# Design review: a nanobody against Immunity protein 10

The starting design is a 119-residue nanobody (VHH), modelled against a Bacteroidota sequence that may be one domain of Immunity protein 10.

Target: MYKVAFKAKFAYASKEEDEEYFMVGLSEDEFDYEKYILFQKSYDKEESEDIFIECNGDQCINCCTHISISNTTMILHIEESEISIDIEHVILPENFINYLMQIFGDILQVKD

Starting nanobody: QVKLEESGGGLVQAGRSLRLSCAASEHISRFNDMGWFRQAPGKERESVAVIVIQLGVPSYADSVKGRFTISRDNAKKTLYLQMNSLKPEDTAVYYCAARRPKRFEFSSWGQGTQVTVSS

A model of the two together, with the target as the first chain:
């Protein structure tokens, strides 16, 4: 229904030990948050398996029904929106795909 | 509970600058966001500037873009707001706030520091 798109210039992936969660992010602009996406999921077995998503200031939990990533593009379906992020020219951190898989599990489709 | 303490407010003439500081009692890398909010008398509290700590990318209210800059110093556990070209409309109590990962709301707030901009 609604389409959101941006071209990422920065990519992030970390396993945050203090708060015990995986984090993956993409952003376009170091001066304005309105073009970014952030994924978070706890790896603490005592906490929920919820997937937290924040995109351009909007937040939701367990709201992603489809996610795919290729060498050039990440595509998500979140509620009534399609999010398309151009990653062709961004350098992905070493654990980016691994942590993305830790967050989304079997719903993540890794494409050529 | 993290403690947030603002400083640097005061009375200044329009067109001048101020720098606000917010000292945190914990390492700020533990937060998802930190930011500055303000409340003028008789008005609702509004977001001024927010930075997603792990990304290092800020966002600004339209009314302050180009005049205000948010930054942080991880070693000093401190968030800053540089406020240039101040206008009387910037008069408000300014609050520092922090939001933890996997939470929707800012739950940690400072006591506030008054900024008054005279014409």
């Amino acid at each position: 229904m609604y389409k959101v798109a941006f071209k990422a210039k920065f990519a992030y992936a970390s396993k945050e030990e203090d708060e015990e969660y995986f984090m993956v992010g993409l952003s376009e602009d170091e001066f304005d948050y309105e073009k970014y996406i952030l994924f978070q999921k706890s790896y603490d077995k005592e906490e929920s398996e919820d997937i937290f998503i924040e995109c351009n200031g909007d937040q939701c939990i367990n709201c992603c029904t489809h996610i795919s990533i290729s060498n050039t593009t990440m595509i998500l379906h979140i509620e009534e929106s399609e999010i398309s992020i151009d990653i062709e020219h961004v350098i992905l951190p070493e654990n980016f795909i691994n942590y993305l898989m830790q967050i989304f599990g079997d719903i993540l489709q890794v494409k050529d | 509970q993290v403690k947030l303490e603002e400083s640097g407010g005061g009375l200044v003439q329009a067109g001048r600058s101020l720098r606000l500081s917010c000292a945190a009692s914990e390492h700020i890398s533990r937060f998802n966001d930190m930011g500055w909010f303000r409340q003028a008398p008789g008005k609702e509290r509004e977001s001024v500037a927010v930075i997603v700590i792990q990304l290092g990318v800020p966002s600004y209210a339209d009314s302050v873009k180009g005049r205000f800059t948010i930054s942080r110093d991880n070693a000093k556990k401190t968030l800053y707001l540089q406020m240039n070209s101040l206008k009387p409309e910037d008069t408000a109590v300014y609050y520092c706030a922090a939001r933890r990962p996997k939470r929707f709301e800012f739950s940690s707030w400072g006591q506030g520091t008054q900024v008054t901009v005279s014409s």

Numbering is sequential along each chain, with no antibody scheme. All structures and binding effects here come from computation, not measurement.

The nanobody meets the target's strands and adjoining loops with all three CDRs. In CDR1, Arg30 pairs with target Glu19 and Asn32 hydrogen-bonds to target Gln40. CDR2 rests on the target's Tyr12, Met23, Phe31 and Tyr33. CDR3 forms salt bridges to target Glu19, Glu47 and Glu54 and packs around target Tyr21, Phe52 and Ile61.

Each step edits the nanobody and is compared with the parent sequence, the best design so far.

## 1. Asp33 to Asn and Ile53 to Trp

Asp33 in CDR1 sits near the like-charged target Glu54, while Ile53 in CDR2 has no stable contact. Together the edits give a large predicted loss, and no reliable pose emerges. The bulky tryptophan may disturb CDR2, but the two effects cannot be separated.

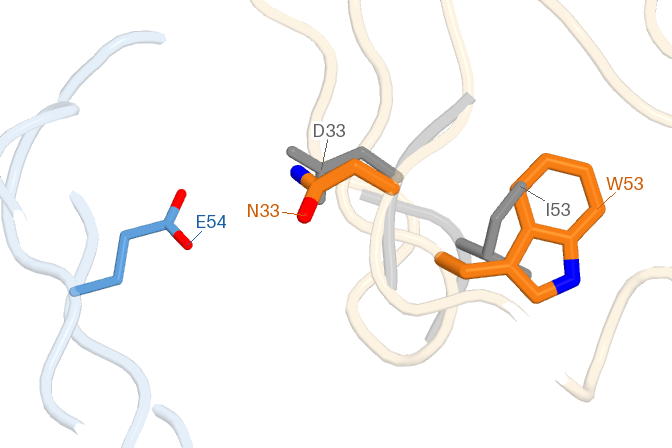
Asp33 to Asn and Ile53 to Trp are shown with target Glu54, old side chains in gray, new ones in orange and target residues in blue. Only one of the repeated predictions is pictured each time, with dashes for its possible hydrogen bonds; some don't hold up in repeat predictions, and the text doesn't count them.

## 2. Arg30 to Leu and Arg103 to His

Arg30 forms a salt bridge with target Glu19, and Arg103 in CDR3 grazes target Phe52. The pair is predicted to be deleterious. The variant cannot be placed with confidence, though removing two positive charges plausibly suits this acidic surface poorly.

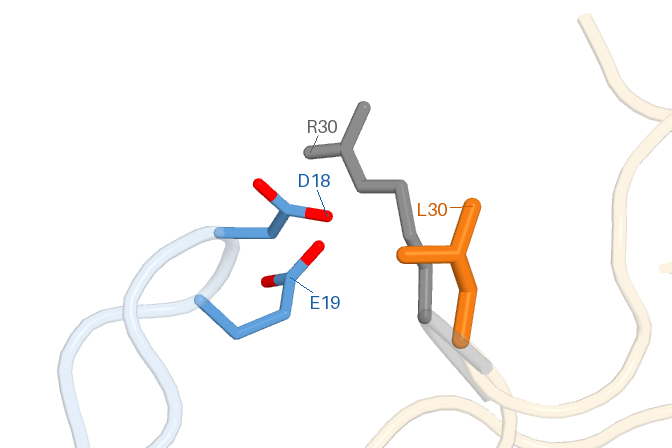
Arg30 to Leu is shown near target Asp18 and Glu19.

## 3. Lys102 to Arg

Lys102 in CDR3 lies against target Tyr21, Ser42 and Phe52, pairs with target Glu47 and hydrogen-bonds through its backbone to target Gln40. Arginine brings a predicted gain and enters the parent sequence.

It keeps the packing and backbone bond and adds packing on target Gln40 and Lys41, although the salt bridge is absent in this model. Elsewhere, binder Asn32 gains a hydrogen bond to target Glu54, and binder Pro58 loses its backbone bond to target Tyr33. The broad guanidinium group probably fills the site better.

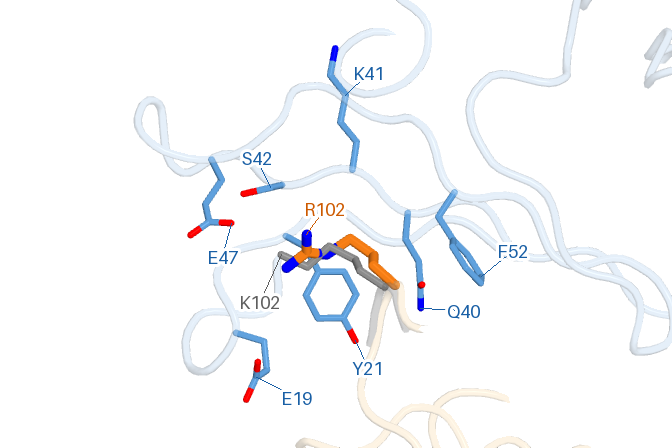
Lys102 to Arg is shown among target Tyr21, Gln40, Lys41, Ser42, Glu47 and Phe52.

## 4. Arg102 to Gln

Arg102 spans target Tyr21, Gln40, Lys41, Ser42 and Phe52. Replacing it is predicted to be strongly deleterious. Glutamine keeps the backbone bond but packs only on target Gln40 and Phe52, suggesting that the site needs more reach, a positive charge, or both.

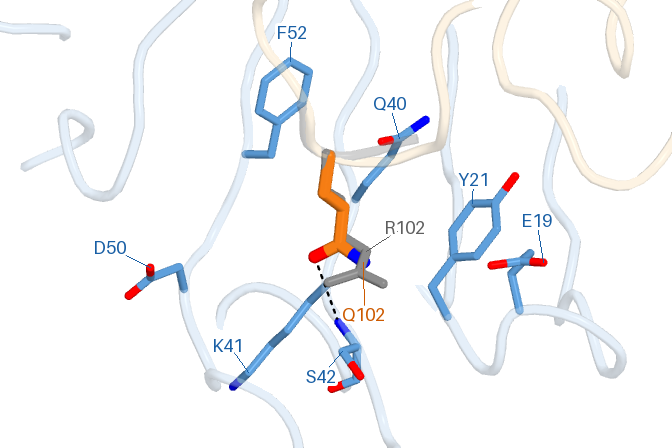
Arg102 to Gln is shown with target Tyr21, Gln40, Ser42 and Phe52.

## 5. Leu55 to Phe and Arg99 to Leu

Leu55 in CDR2 packs on target Tyr12, Met23, Tyr36 and Leu38, with a backbone bond to that Tyr12. Arg99 in CDR3 pairs with target Glu54. The result is a large predicted loss. Phe55 loses the backbone bond and target Tyr36, and Leu99 finds no lasting partner. Either could be responsible.

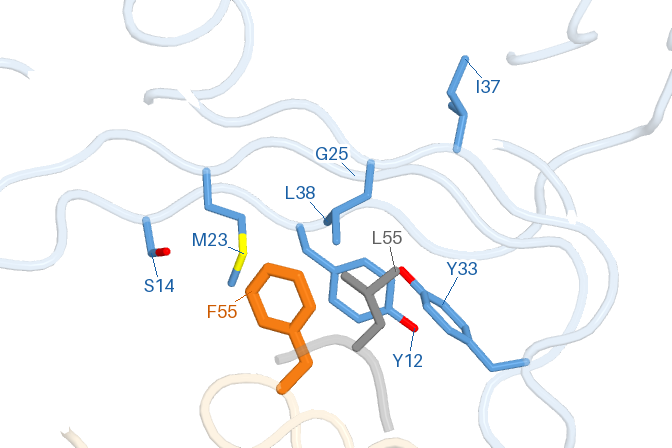
Leu55 to Phe is shown beside target Tyr12, Met23 and Leu38.

## 6. Arg102 to Phe and Phe104 to Leu

Arg102 occupies its site by target Tyr21 and Gln40, while Phe104 in CDR3 covers target Phe52, Gln59, Cys60 and Ile61. This combination is predicted to be strongly deleterious and yields no dependable pose. Step 4 makes losing the arginine a likely cause, but neither edit is isolated.

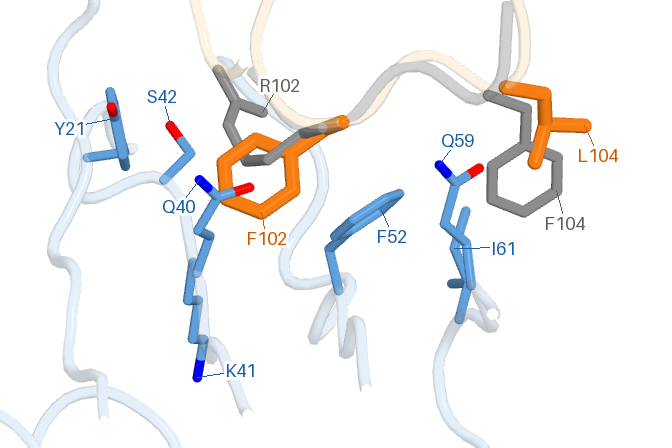
Arg102 to Phe and Phe104 to Leu are laid onto the parent's pose, near target Tyr21, Gln40, Phe52, Gln59 and Ile61.

## 7. Pro58 to Ile and Phe104 to Leu

Pro58 in CDR2 rests on target Phe31, and Phe104 covers the patch from target Phe52 to Ile61. The pair is predicted to be beneficial, and both edits are carried forward. Ile58 only brushes the target loop from Glu30 to Tyr33, and Leu104 packs on just target Gln59 and Ile61. These lighter contacts do not explain the gain.

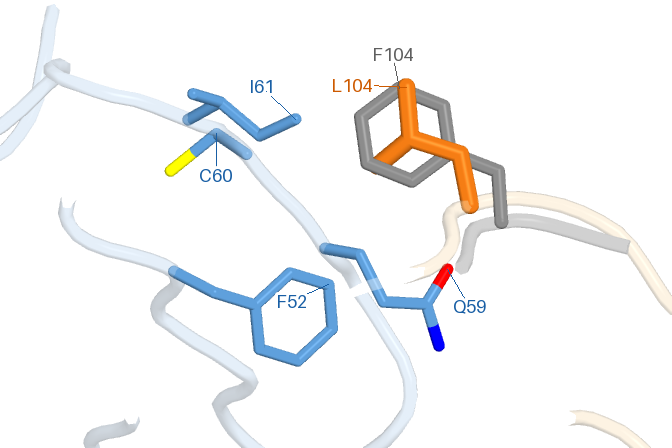
Phe104 to Leu is shown against target Phe52, Gln59, Cys60 and Ile61.

## 8. Ile58 to Pro

Ile58 lightly touches target Glu30 through Tyr33. Restoring proline gives a predicted loss, so isoleucine is favored here, at least alongside Leu104. Pro58 merely grazes target Tyr33, and binder Leu104 loses its packing on target Gln59. Proline's rigid backbone, which lacks an amide hydrogen, may fit the target loop less well.

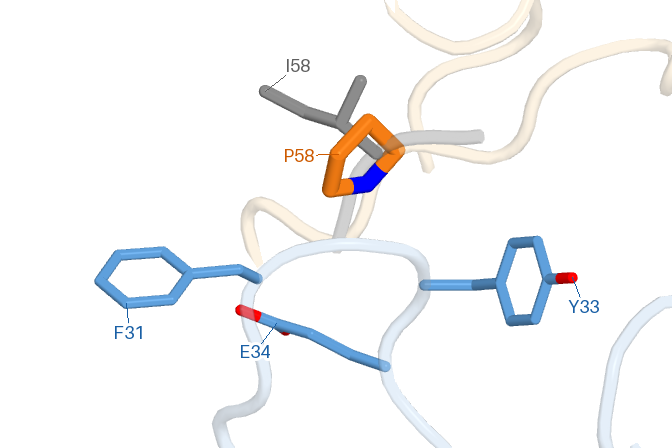
Ile58 to Pro is shown near target Phe31, Tyr33 and Glu34.

## 9. Val57 to Ile

Val57 in CDR2 packs on target Tyr33 and Tyr36. The edit is predicted to be deleterious. Isoleucine keeps both contacts, but binder Val52 loses target Tyr36 and binder Leu55 loses its backbone bond to target Tyr12. The extra carbon may nudge the loop out of place.

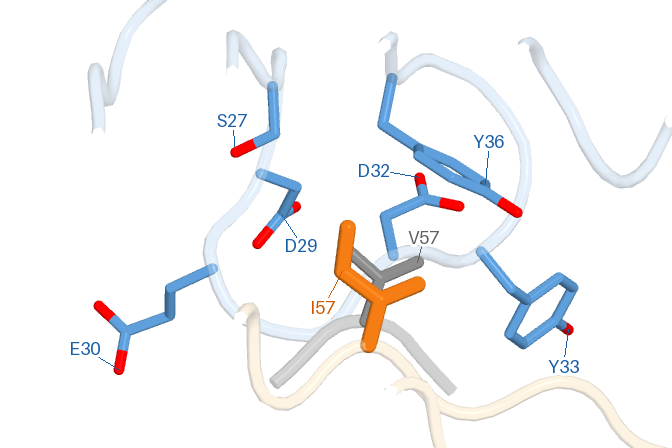
Val57 to Ile is shown with target Tyr33 and Tyr36.

## 10. Leu104 to Val

Leu104 lies on target Gln59 and Ile61. Valine is predicted to be neutral and is not adopted. It only skims target Phe52 and Gln59, which suggests that close packing here is not essential.

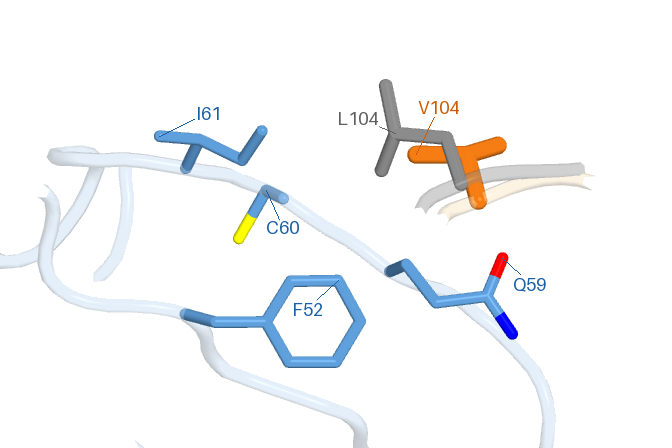
Leu104 to Val is shown beside target Phe52, Gln59, Cys60 and Ile61.

## 11. Arg30 to Lys and Leu104 to Asp

Arg30 packs on target Asp18 and Glu19, forming a salt bridge with the latter, and Leu104 contacts target Gln59 and Ile61. A predicted loss follows. Lys30 barely reaches the two acids, and Asp104 hardly meets target Phe52 and Gln59. The missing salt bridge, the added negative charge, or both could account for it.

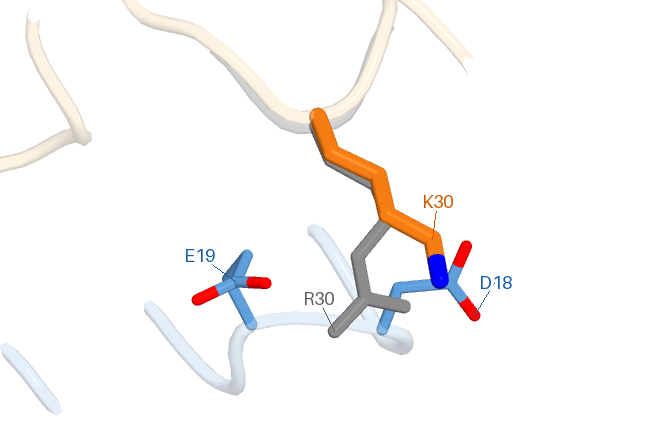
Arg30 to Lys is shown with target Asp18 and Glu19.

## 12. Arg30 to Ser and Asn32 to Phe

In CDR1, Arg30 pairs with target Glu19, and Asn32 hydrogen-bonds to target Gln40 and Glu54. The predicted loss is large. Ser30 scarcely touches target Glu19, while Phe32 packs on target Met23, Leu38 and Gln40 and several CDR2 contacts disappear. The new packing seems a poor trade for the polar bonds, though the blame cannot be divided.

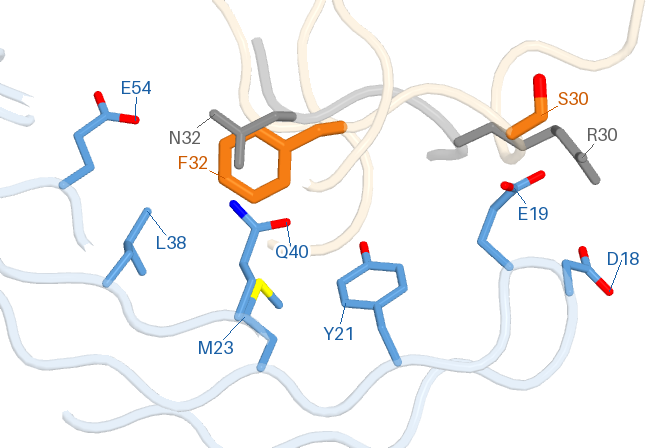
Arg30 to Ser and Asn32 to Phe are shown among target Glu19, Met23, Leu38, Gln40 and Glu54.

## 13. Arg102 to Ser

In the current parent sequence, Arg102 packs on target Gln40, Lys41 and Phe52. Serine is predicted to be strongly deleterious. It retains the backbone bond to target Gln40 and adds another hydrogen bond there, but packs only on target Phe52. That bond apparently cannot replace a long, charged side chain.

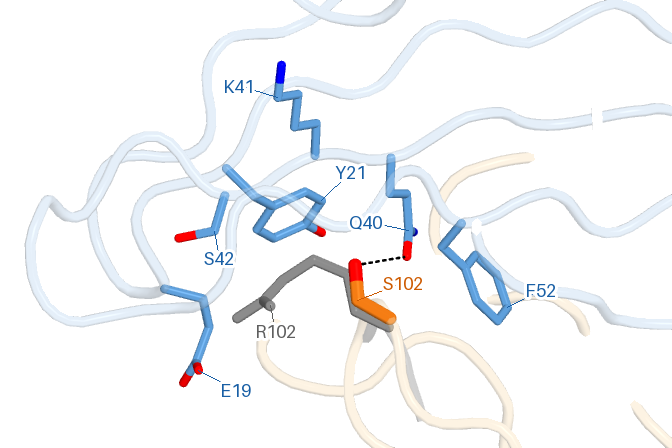
Arg102 to Ser is shown with target Gln40, Lys41 and Phe52.

## 14. Val52 to Ile

Val52 in CDR2 touches target Tyr36. The edit is predicted to be neutral, so valine stays. Isoleucine also reaches target Tyr33, but binder Leu55 loses target Leu38, and the two changes may cancel.

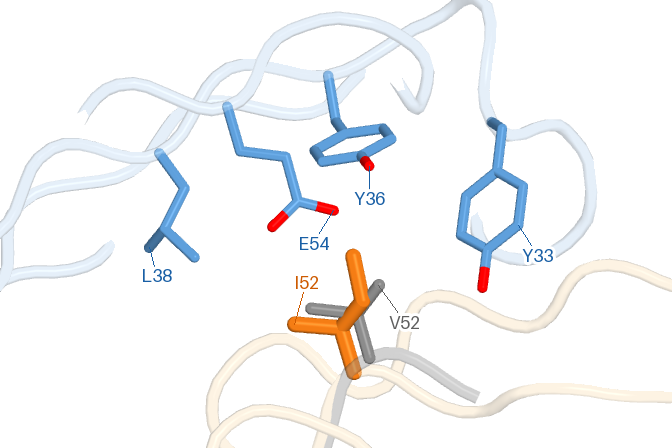
Val52 to Ile is shown near target Tyr33, Tyr36 and Leu38.

## 15. Asp33 to Ser

Binder Asp33 still faces the negative charge of target Glu54. Serine gives a predicted gain and joins the parent sequence. It barely contacts that glutamate, while binder Gln54 gains a hydrogen bond to target Glu16 and binder Leu104 adds packing on target Cys60.

Relief of charge repulsion is the likely reason. Asparagine also removes the charge in step 1, so that loss may stem from Trp53 or from asparagine's larger size.

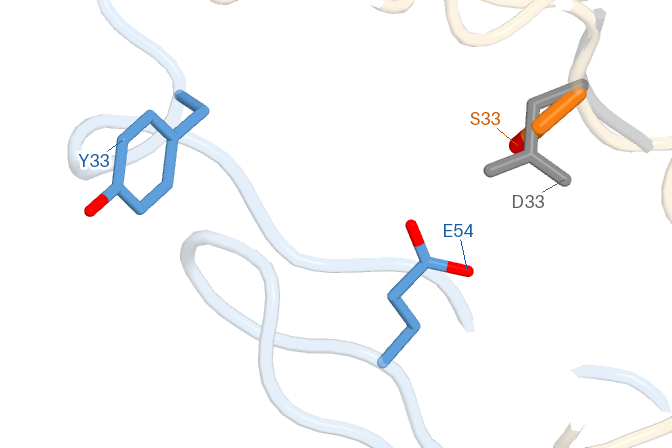
Asp33 to Ser is shown with target Tyr33 and Glu54.

## 16. Leu55 to Phe

Leu55 packs on target Tyr12, Met23 and Tyr36 and makes its backbone bond to that Tyr12. Made alone, this edit produces a large predicted loss. The ring reaches target Gly25 and Leu38 but, as in step 5, gives up the backbone bond and target Tyr36. Neighboring Gln54 loses its hydrogen bonds to target Glu16 and Tyr21. The ring is probably too bulky for CDR2 to seat as before.

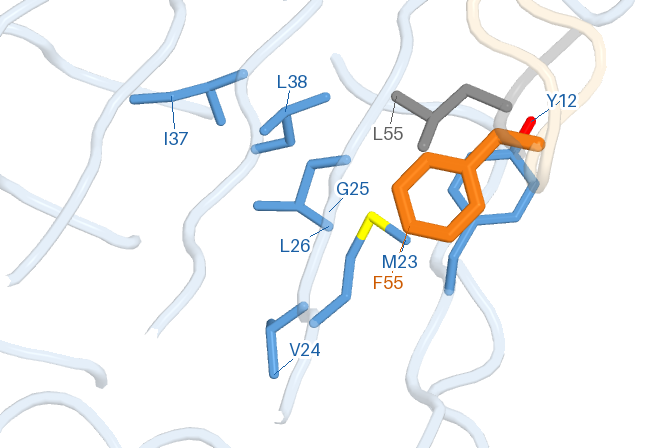
Leu55 to Phe is shown among target Tyr12, Met23, Gly25 and Leu38.

## 17. Arg102 to Gly

Arg102 now packs on target Tyr21, Gln40, Lys41, Ser42 and Phe52 and forms a salt bridge with target Glu47. Glycine is predicted to be deleterious. Only the backbone bond to target Gln40 survives, again pointing to the side chain's value. The contacts do not explain why this loss is milder than those of glutamine and serine in earlier parents.

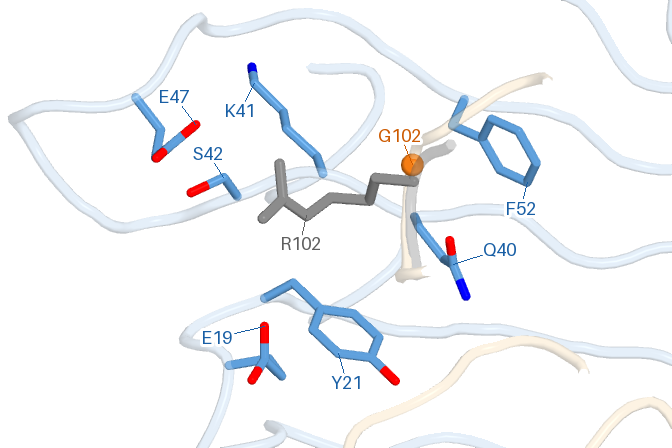
Arg102 to Gly is shown with target Tyr21, Gln40, Ser42, Glu47 and Phe52.

## What the predictions favor

The best design comes from step 15 and carries Asp33 to Ser, Pro58 to Ile, Lys102 to Arg and Phe104 to Leu. It shows a large predicted gain over the start, with a confidently modelled interface.

Final nanobody: QVKLEESGGGLVQAGRSLRLSCAASEHISRFNSMGWFRQAPGKERESVAVIVIQLGVISYADSVKGRFTISRDNAKKTLYLQMNSLKPEDTAVYYCAARRPRRLEFSSWGQGTQVTVSS

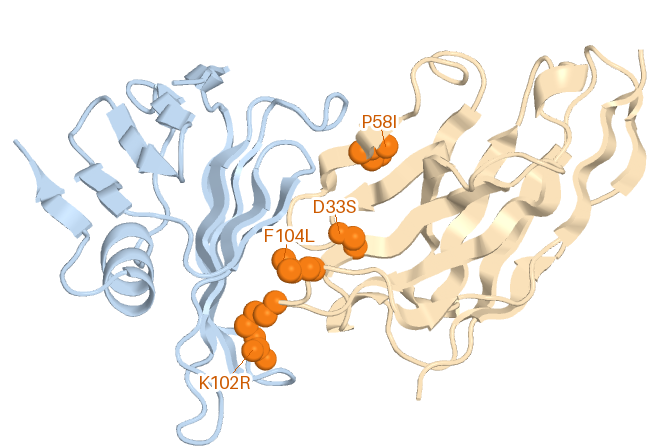
The final complex is shown with the target in pale blue, the binder in pale orange and the side chains that differ from the start as orange spheres.

In CDR3, the predictions favor a long, positive side chain at 102, preferably arginine, lying between target Tyr21 and Phe52 and within reach of target Glu47. Position 104 is more forgiving and accepts leucine or valine.

In CDR2, they favor close-fitting aliphatic residues against the target's Tyr12, Met23, Tyr33 and Tyr36: leucine at 55, valine at 57, and valine or isoleucine at 52. Isoleucine is preferred to proline at 58, where the final model has a backbone bond to target Asp32.

Near target Glu54, a small, uncharged serine is favored at binder position 33. The binder's Arg30, Asn32 and Arg99 supply polar bonds to target Glu19, Gln40 and Glu54 and appear worth keeping, although each is changed only alongside another edit. The predictions argue against a shorter, uncharged residue at 102, added bulk at 55 or 57, and a negative charge facing target Glu54.